Q: The target is a Sir2 family NAD-dependent deacetylase from Ligilactobacillus equi, or possibly one domain of it: MVMYVTLDKKHVSHFHMVQHDRSVMYSLGDATLVHCIRPDGHYYQVRLGLDKSKDEVHGFYIEAGTFVAFESLGDSNAGFAQISFNFMAIGDNSLMMPNKNQLLQALPAPKNVIERLAIEG

The starting design is an 89-residue minibinder: MQLLPPNFLLDLLKNKGSKSYKKPMKKVLKMLREFLTEFGVSKKIQDKTIKKAKKEMKKQGKKYKGKNEGIIKALPALNEKAFEALIKN

In silico complex, binder last:
């Protein structure tokens, strides 16, 4: 099952975690910056897009237990970014959304990233 | 099953200046309900989600004078509502 998510500069996908693996792919529009915090606490970024000169990939795999946020890079005339991901399990209650205070206390990602992409406590 | 697939978005972009707002709005709301149903979301959560999505689409419809562009501008917020509904179920 596939969900297409539309983002713009005003609408981000806040940090959240699911208990299953996800395939995430570029669909249309602007490139998307994906922020990941692995279960072991390691932070990394992936650019989803079509421009290999900017190290953009068409898709990648996210390990279960990773905290993930998505934001549009706003790098085209489209005015939106669209991505897709697979949903495997519904109602398994494995989702977690950490707030700014929780993430700032542990500081597993840059402070400005947490302040921009975490939900309010 | 797909929610708000790229062909739907491309059709809206081709006709973004058109004032045929009600038809695309009804189609989006139908797609959203069908998606939530297939994922096993309760009727109660579906109804709340559709109500919130409709409210956002009406807000953008006023801002964009009934043009299809208002539908496009509402899609990011609708995706957030759909995701929240999947989480809360």
């Amino acid at each position: 099952m596939v969900m297409y998510v539309t983002l713009d500069k005003k609408h981000v996908s806040h940090f959240h975690m699911v208990q299953h693996d996800r395939s995430v792919m570029y669909s249309l529009g602007d490139a998307t910056l994906v922020h990941c915090i692995r279960p072991d606490g390691h932070y990394y970024q992936v650019r989803l897009g079509l421009d290999k000169s900017k190290d953009e990939v068409h898709g990648f795999y996210i390990e279960a237990g990773t905290f993930v946020a998505f934001e549009s890079l706003g790098d085209s005339n489209a005015g939106f970014a669209q991505i897709s991901f697979n949903f495997m399990a519904i109602g398994d209650n494995s989702l977690m959304m950490p707030n700014k205070n929780q993430l700032l206390q542990a500081l597993p990602a840059p402070k400005n990233v947490i302040e921009r992409l975490a939900i309010e406590g | 099953m797909q929610l708000l697939p790229p062909n739907f978005l491309l059709d809206l972009l081709k006709n973004k200046g058109s004032k045929s707002y009600k038809k695309p709005m009804k189609k989006v709301l139908k797609m959203l309900r069908e998606f939530l149903t297939e994922f096993g979301v309760s009727k109660k959560i579906q109804d709340k989600t559709i109500k919130k999505a409709k409210k956002e689409m009406k807000k953008q419809g006023k801002k964009y004078k009934g043009k299809n562009e208002g539908i496009i501008k509402a899609l990011p917020a609708l995706n957030e509502k759909a995701f929240e509904a999947l989480i809360k179920n």

How does it sit?

A: Its opening loop and helix 1 lie against target Y4, L28, F80 and Q82. Helix 2 covers target M1, M3 and F87, while helix 4 runs along target V5 to H11. All structures and outcomes here are computed, and only experiments could confirm them. Each variant is compared with the baseline, the best design so far.

Q: Binder E38, in helix 2, rests against target M1. Does E38->N make the association less stable?

A: No, predicted stability is about the same, so the baseline stands. The shorter asparagine only grazes target I90, while the binder's M1 picks up target M1. The glutamate's charge appears dispensable.

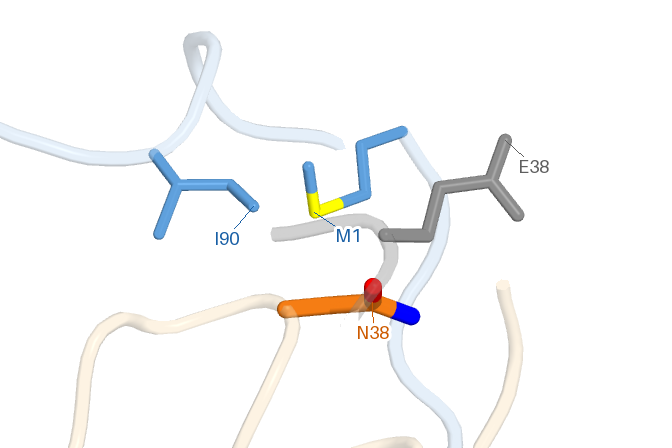
E38->N near target M1 and I90, with the old side chain gray, the new one orange and target residues blue. Each close-up shows one of several predicted models, with close polar atoms joined by dashes; the text counts only contacts that most of the models share.

Q: Next door, binder F39 contacts target M1 and F87. Is binding preserved with F39->M?

A: Preserved and improved, in the prediction, so this becomes the baseline. Methionine keeps those partners and adds target M88 and A89, and binder F35 reaches target M1. Replacing a rigid ring may let this patch settle more comfortably.

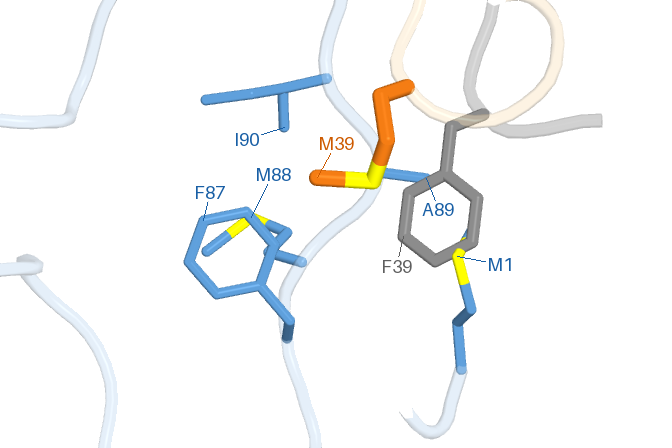
F39->M among target M1, F87, M88 and A89.

Q: Binder P6, in helix 1, leans on target Y4. Tighter or looser binding after P6->V?

A: Looser, by prediction, and no reliable placement emerges. Proline probably helps start the helix and orient the preceding loop, which valine does poorly.

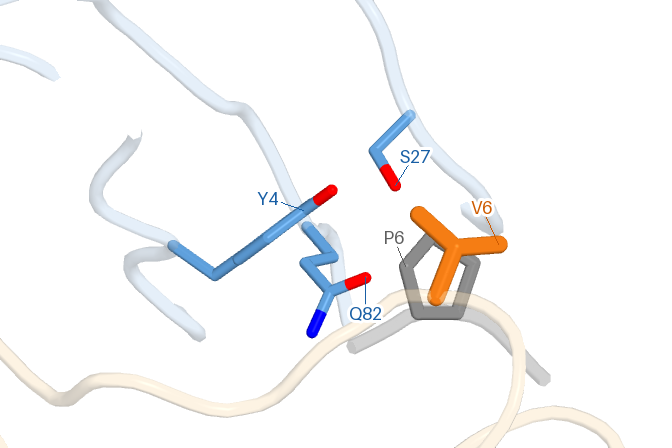
P6->V near target Y4, S27 and Q82.

Q: Binder P76, in helix 4, meets target T6, L7, D8 and H11. Does P76->L outperform the baseline?

A: No, it is predicted to underperform by a wide margin, and its docking is uncertain. Proline's compact ring may fit this stretch where a longer side chain cannot.

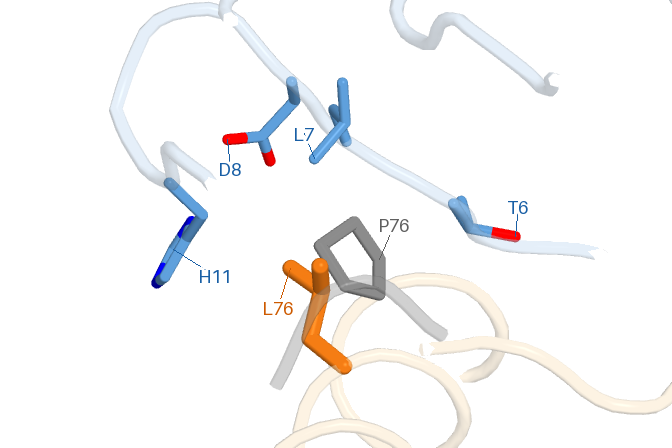
P76->L beside target T6, L7, D8 and H11.

Q: Binder L10, in helix 1, touches target L28. Would L10->A be worth keeping?

A: No, predicted binding declines. Alanine makes no lasting contact, and although binder N79 gains a hydrogen bond to target T6, helix 2 loses some packing. The leucine pair likely supplies a useful, closely fitted hydrophobic contact.

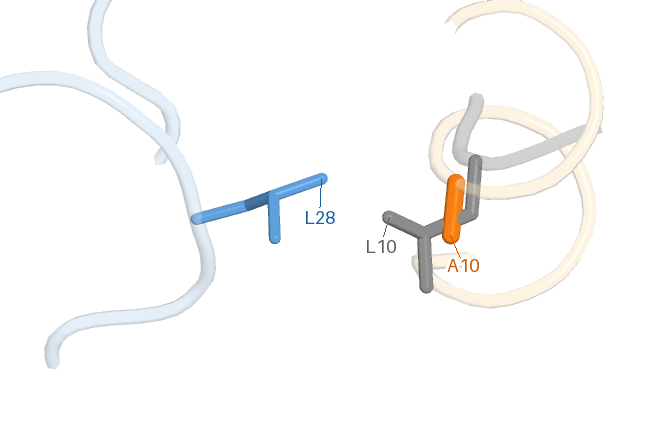
L10->A opposite target L28.

Q: Binder E80, in helix 4, sits against target H11. Does E80->Q destabilize the association?

A: No, the modelled association becomes more stable, and the edit is kept. Glutamine retains target H11 and hydrogen-bonds to the backbone of target V12. Its amide can donate a hydrogen bond, unlike charged glutamate, which may explain the gain.

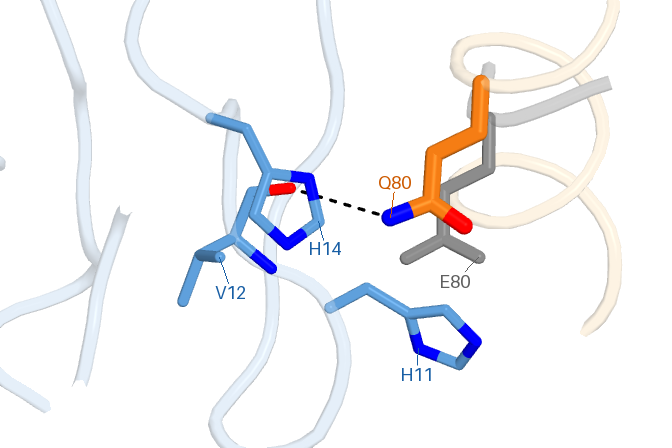
E80->Q near target H11, V12 and H14.

Q: Binder L4 hydrogen-bonds through its backbone to target Q82, while G66, in another loop, has no regular target partner. Does binding survive L4->I with G66->A?

A: No, predicted binding is greatly reduced, with no dependable pose. Isoleucine's branching could distort the opening loop, or alanine could strain a turn that needs glycine. The effects cannot be separated.

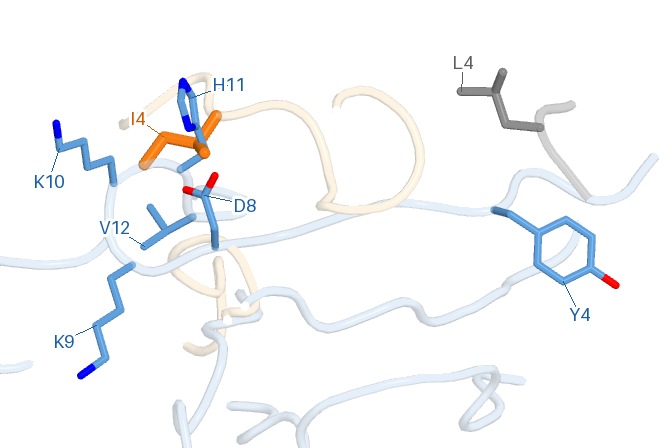
L4->I, with the variant laid onto the earlier design's pose, near target Y4, D8 and H11.

Q: Binder F83, in helix 4, contacts target M3, V5, F85 and L95. Tighter or looser after F83->L?

A: Predicted tighter, making a new baseline. Yet leucine keeps only target M3, and binder Q80 loses its bond to target V12. The contacts don't explain the gain; perhaps the ring crowds this spot.

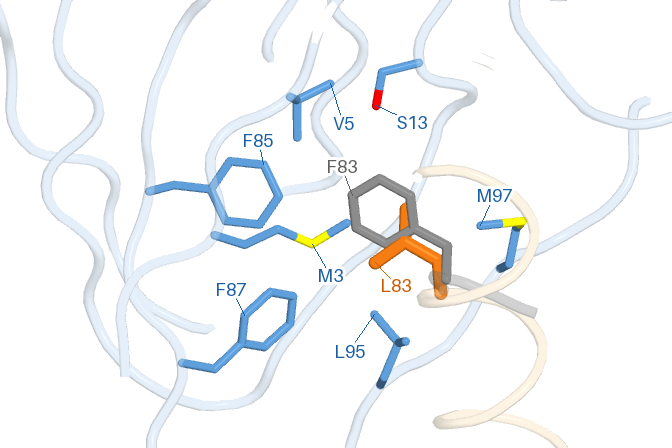
F83->L among target M3, V5, F85 and L95.

Q: Binder L3, in the opening loop, forms backbone hydrogen bonds with target V2 and Y4 and touches target M3. Does L3->Y outdo the baseline?

A: No, it falls far short in the prediction. Tyrosine keeps those contacts, but binder N79 loses target M3 and its bond to the target Y4 backbone. The ring may push helix 4 away from this strand.

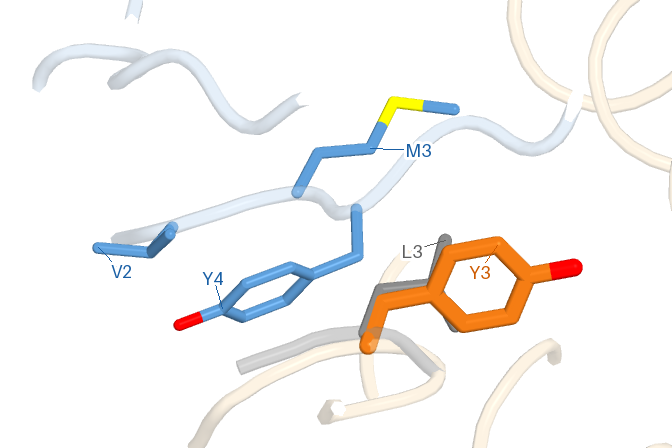
L3->Y along target V2, M3 and Y4.

Q: At that same strand-pairing leucine, would L3->V be worth adopting?

A: No, expected binding declines sharply. Valine loses the bond to target V2 and shifts to target Y4, V5 and T6. Binder N79 and L83 release target M3, and binder L86 releases target F87. Leucine's particular shape seems to keep the whole interface aligned.

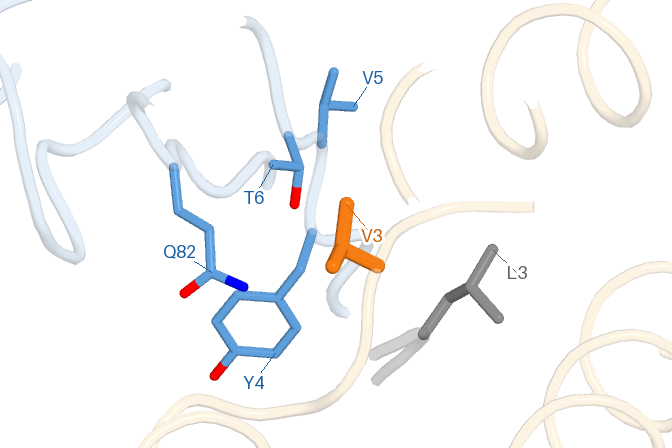
L3->V, with the old binder laid onto the new pose, near target Y4, V5 and T6.

Q: Binder L83 lies against target M3. Does L83->Y make the complex less stable?

A: Yes, much less stable, as modelled. Tyrosine touches target L95 instead, and binder N79 also loses target M3. Together with phenylalanine's result, this suggests an aromatic ring fits poorly here.

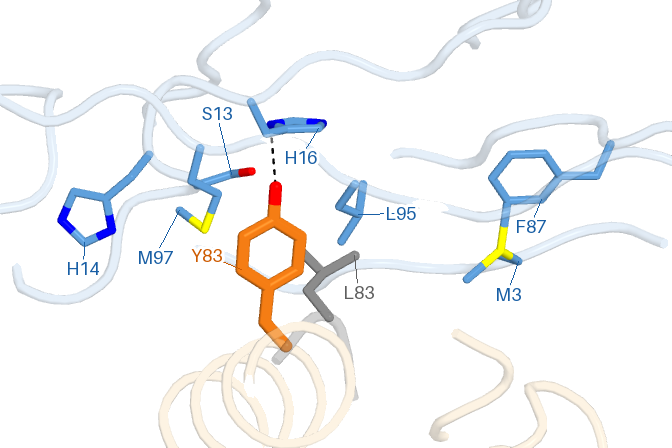
L83->Y near target M3, H16 and L95.

Q: In helix 4, binder E84 has no consistent target contact, and I87 meets target L95 and M97. Is binding preserved with E84->Y and I87->M?

A: It is predicted to improve, and both edits join the baseline. Methionine keeps both partners, tyrosine just brushes target M97, and binder Q80 regains its bond to target V12. The pair may cover this hydrophobic patch better, but neither earns credit alone.

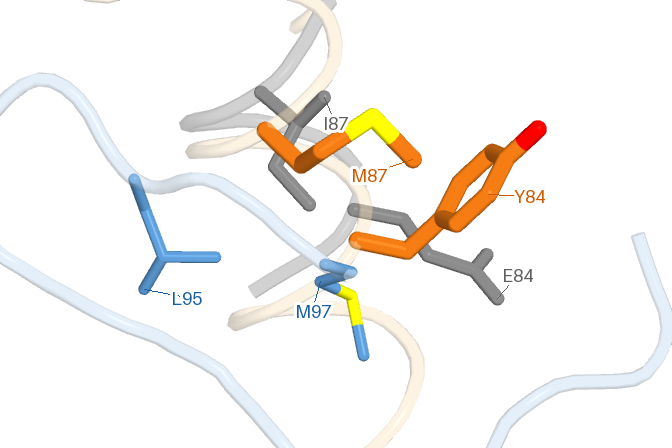
E84->Y and I87->M beside target L95 and M97.

Q: Binder L9, in helix 1, contacts target F80 and Q82, and binder M87 contacts target L95 and M97. Tighter or looser after L9->F with M87->I?

A: Looser, in the prediction. Phenylalanine drops target Q82 and isoleucine drops target L95, though new contacts appear nearby, including a backbone bond between binder L86 and target L95. Either edit could be spoiling the fit.

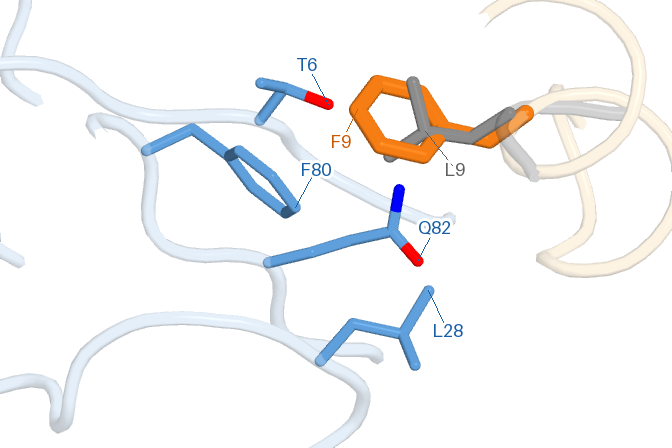
L9->F near target L28, F80 and Q82.

Q: In helix 4, binder L75 grazes target T6, and P76 meets target T6, D8 and H11. Does L75->Y with P76->Q beat the baseline?

A: No, predicted binding is far weaker, and the binder finds no convincing position. Losing proline is a plausible cause, given P76->L, but tyrosine may contribute.

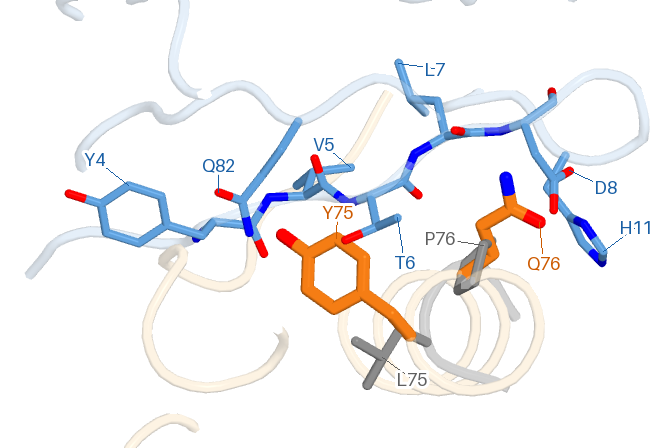
L75->Y and P76->Q, with the variant laid onto the earlier design's pose, near target T6, D8 and H11.

Q: Binder M39 now touches target M1, F87 and N93. Would M39->S be worth keeping?

A: Not especially; predicted binding barely changes, so methionine stays. Serine retains only target F87. The earlier gain here may therefore owe more to removing phenylalanine than to methionine's reach.

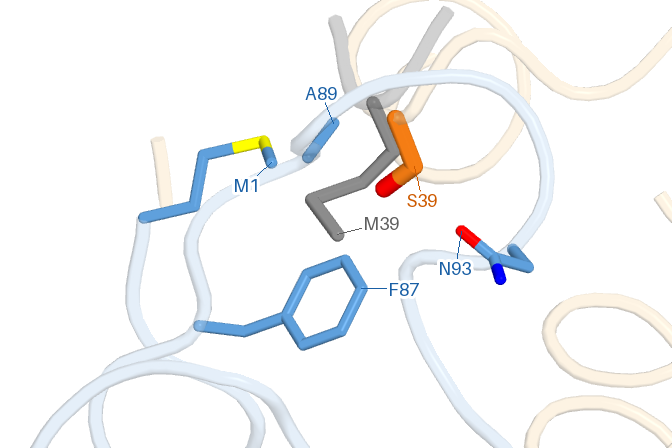
M39->S near target M1, F87 and N93.

Q: Binder L10 touches target L28, and binder L83 now meets target H16 and L95. Do L10->F and L83->R destabilize the association?

A: Yes, the computed association is far less stable. Arginine hydrogen-bonds to target S13 and H16, but phenylalanine has no persistent partner. Binder M1 and L3 lose their backbone bonds to target V2, and binder L3 leaves target M3. The new bonds apparently cannot compensate, though either edit could be responsible.

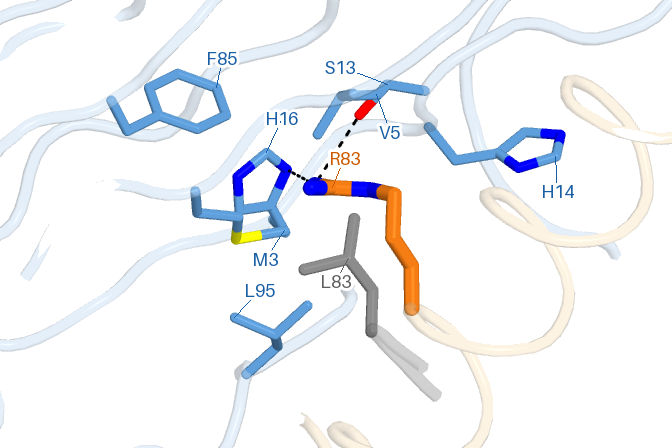
L83->R near target S13, H16 and L95.

Q: With binder L10 on target L28 again, is binding preserved by L10->F alone?

A: No, it is greatly reduced in the prediction. Phenylalanine still touches target L28, so the contacts don't explain the loss; the ring may displace helix 1. This edit could account for the paired result, leaving arginine's own effect unknown.

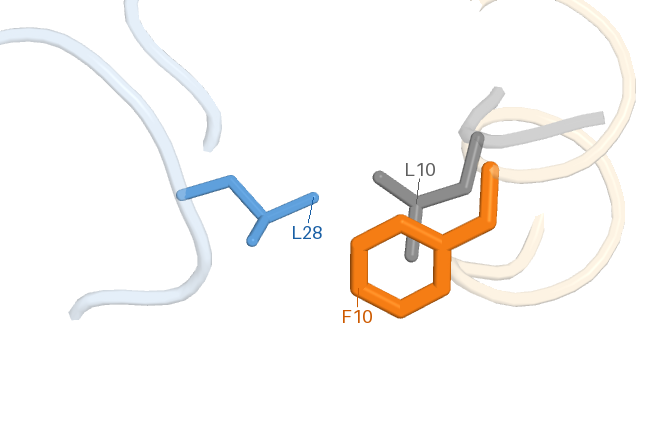
L10->F opposite target L28.

Q: Which design comes out best overall?

A: The one carrying F39->M, E80->Q, F83->L, E84->Y and I87->M. It is predicted to bind far better than the start, with a confidently modelled interface.

Its sequence is: MQLLPPNFLLDLLKNKGSKSYKKPMKKVLKMLREFLTEMGVSKKIQDKTIKKAKKEMKKQGKKYKGKNEGIIKALPALNQKALYALMKN

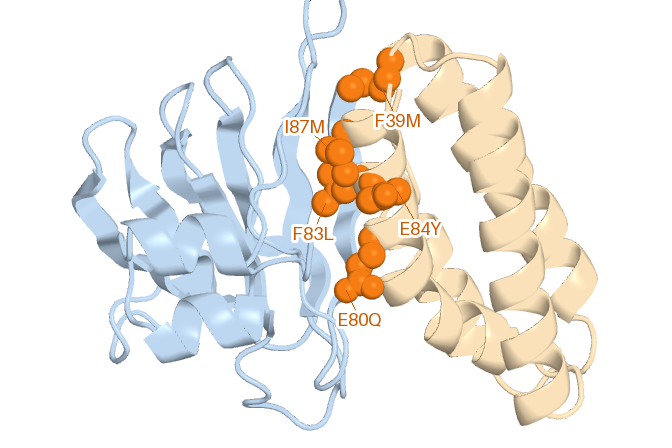
The final complex, with the target pale blue, the binder pale orange and side chains that differ from the start as orange spheres.

Q: What does this target want from a binder?

A: The predictions favor backbone pairing with the target's first strand: binder M1 and L3 bond to target V2, and binder L3 and N79 to target Y4. Binder position 3 does best with leucine, as does position 10 against target L28, with both smaller and aromatic replacements faring worse. Proline is favored at binder position 6, beside target Y4 and L28, and at 76, beside target T6, D8 and H11.

Further along helix 4, they favor neutral glutamine at 80 for target H11 and V12, and leucine at 83 near target H16 and L95. Methionine at 87 covers target L95 and M97, though its benefit is seen only alongside binder Y84. Helix 2 is more forgiving, accepting asparagine at 38 and methionine or serine at 39.

They argue against aromatic rings at binder positions 3, 10, 39 and 83, against replacing either interface proline at 6 or 76, and against assuming that extra contacts will make up for disturbing the strand pairing.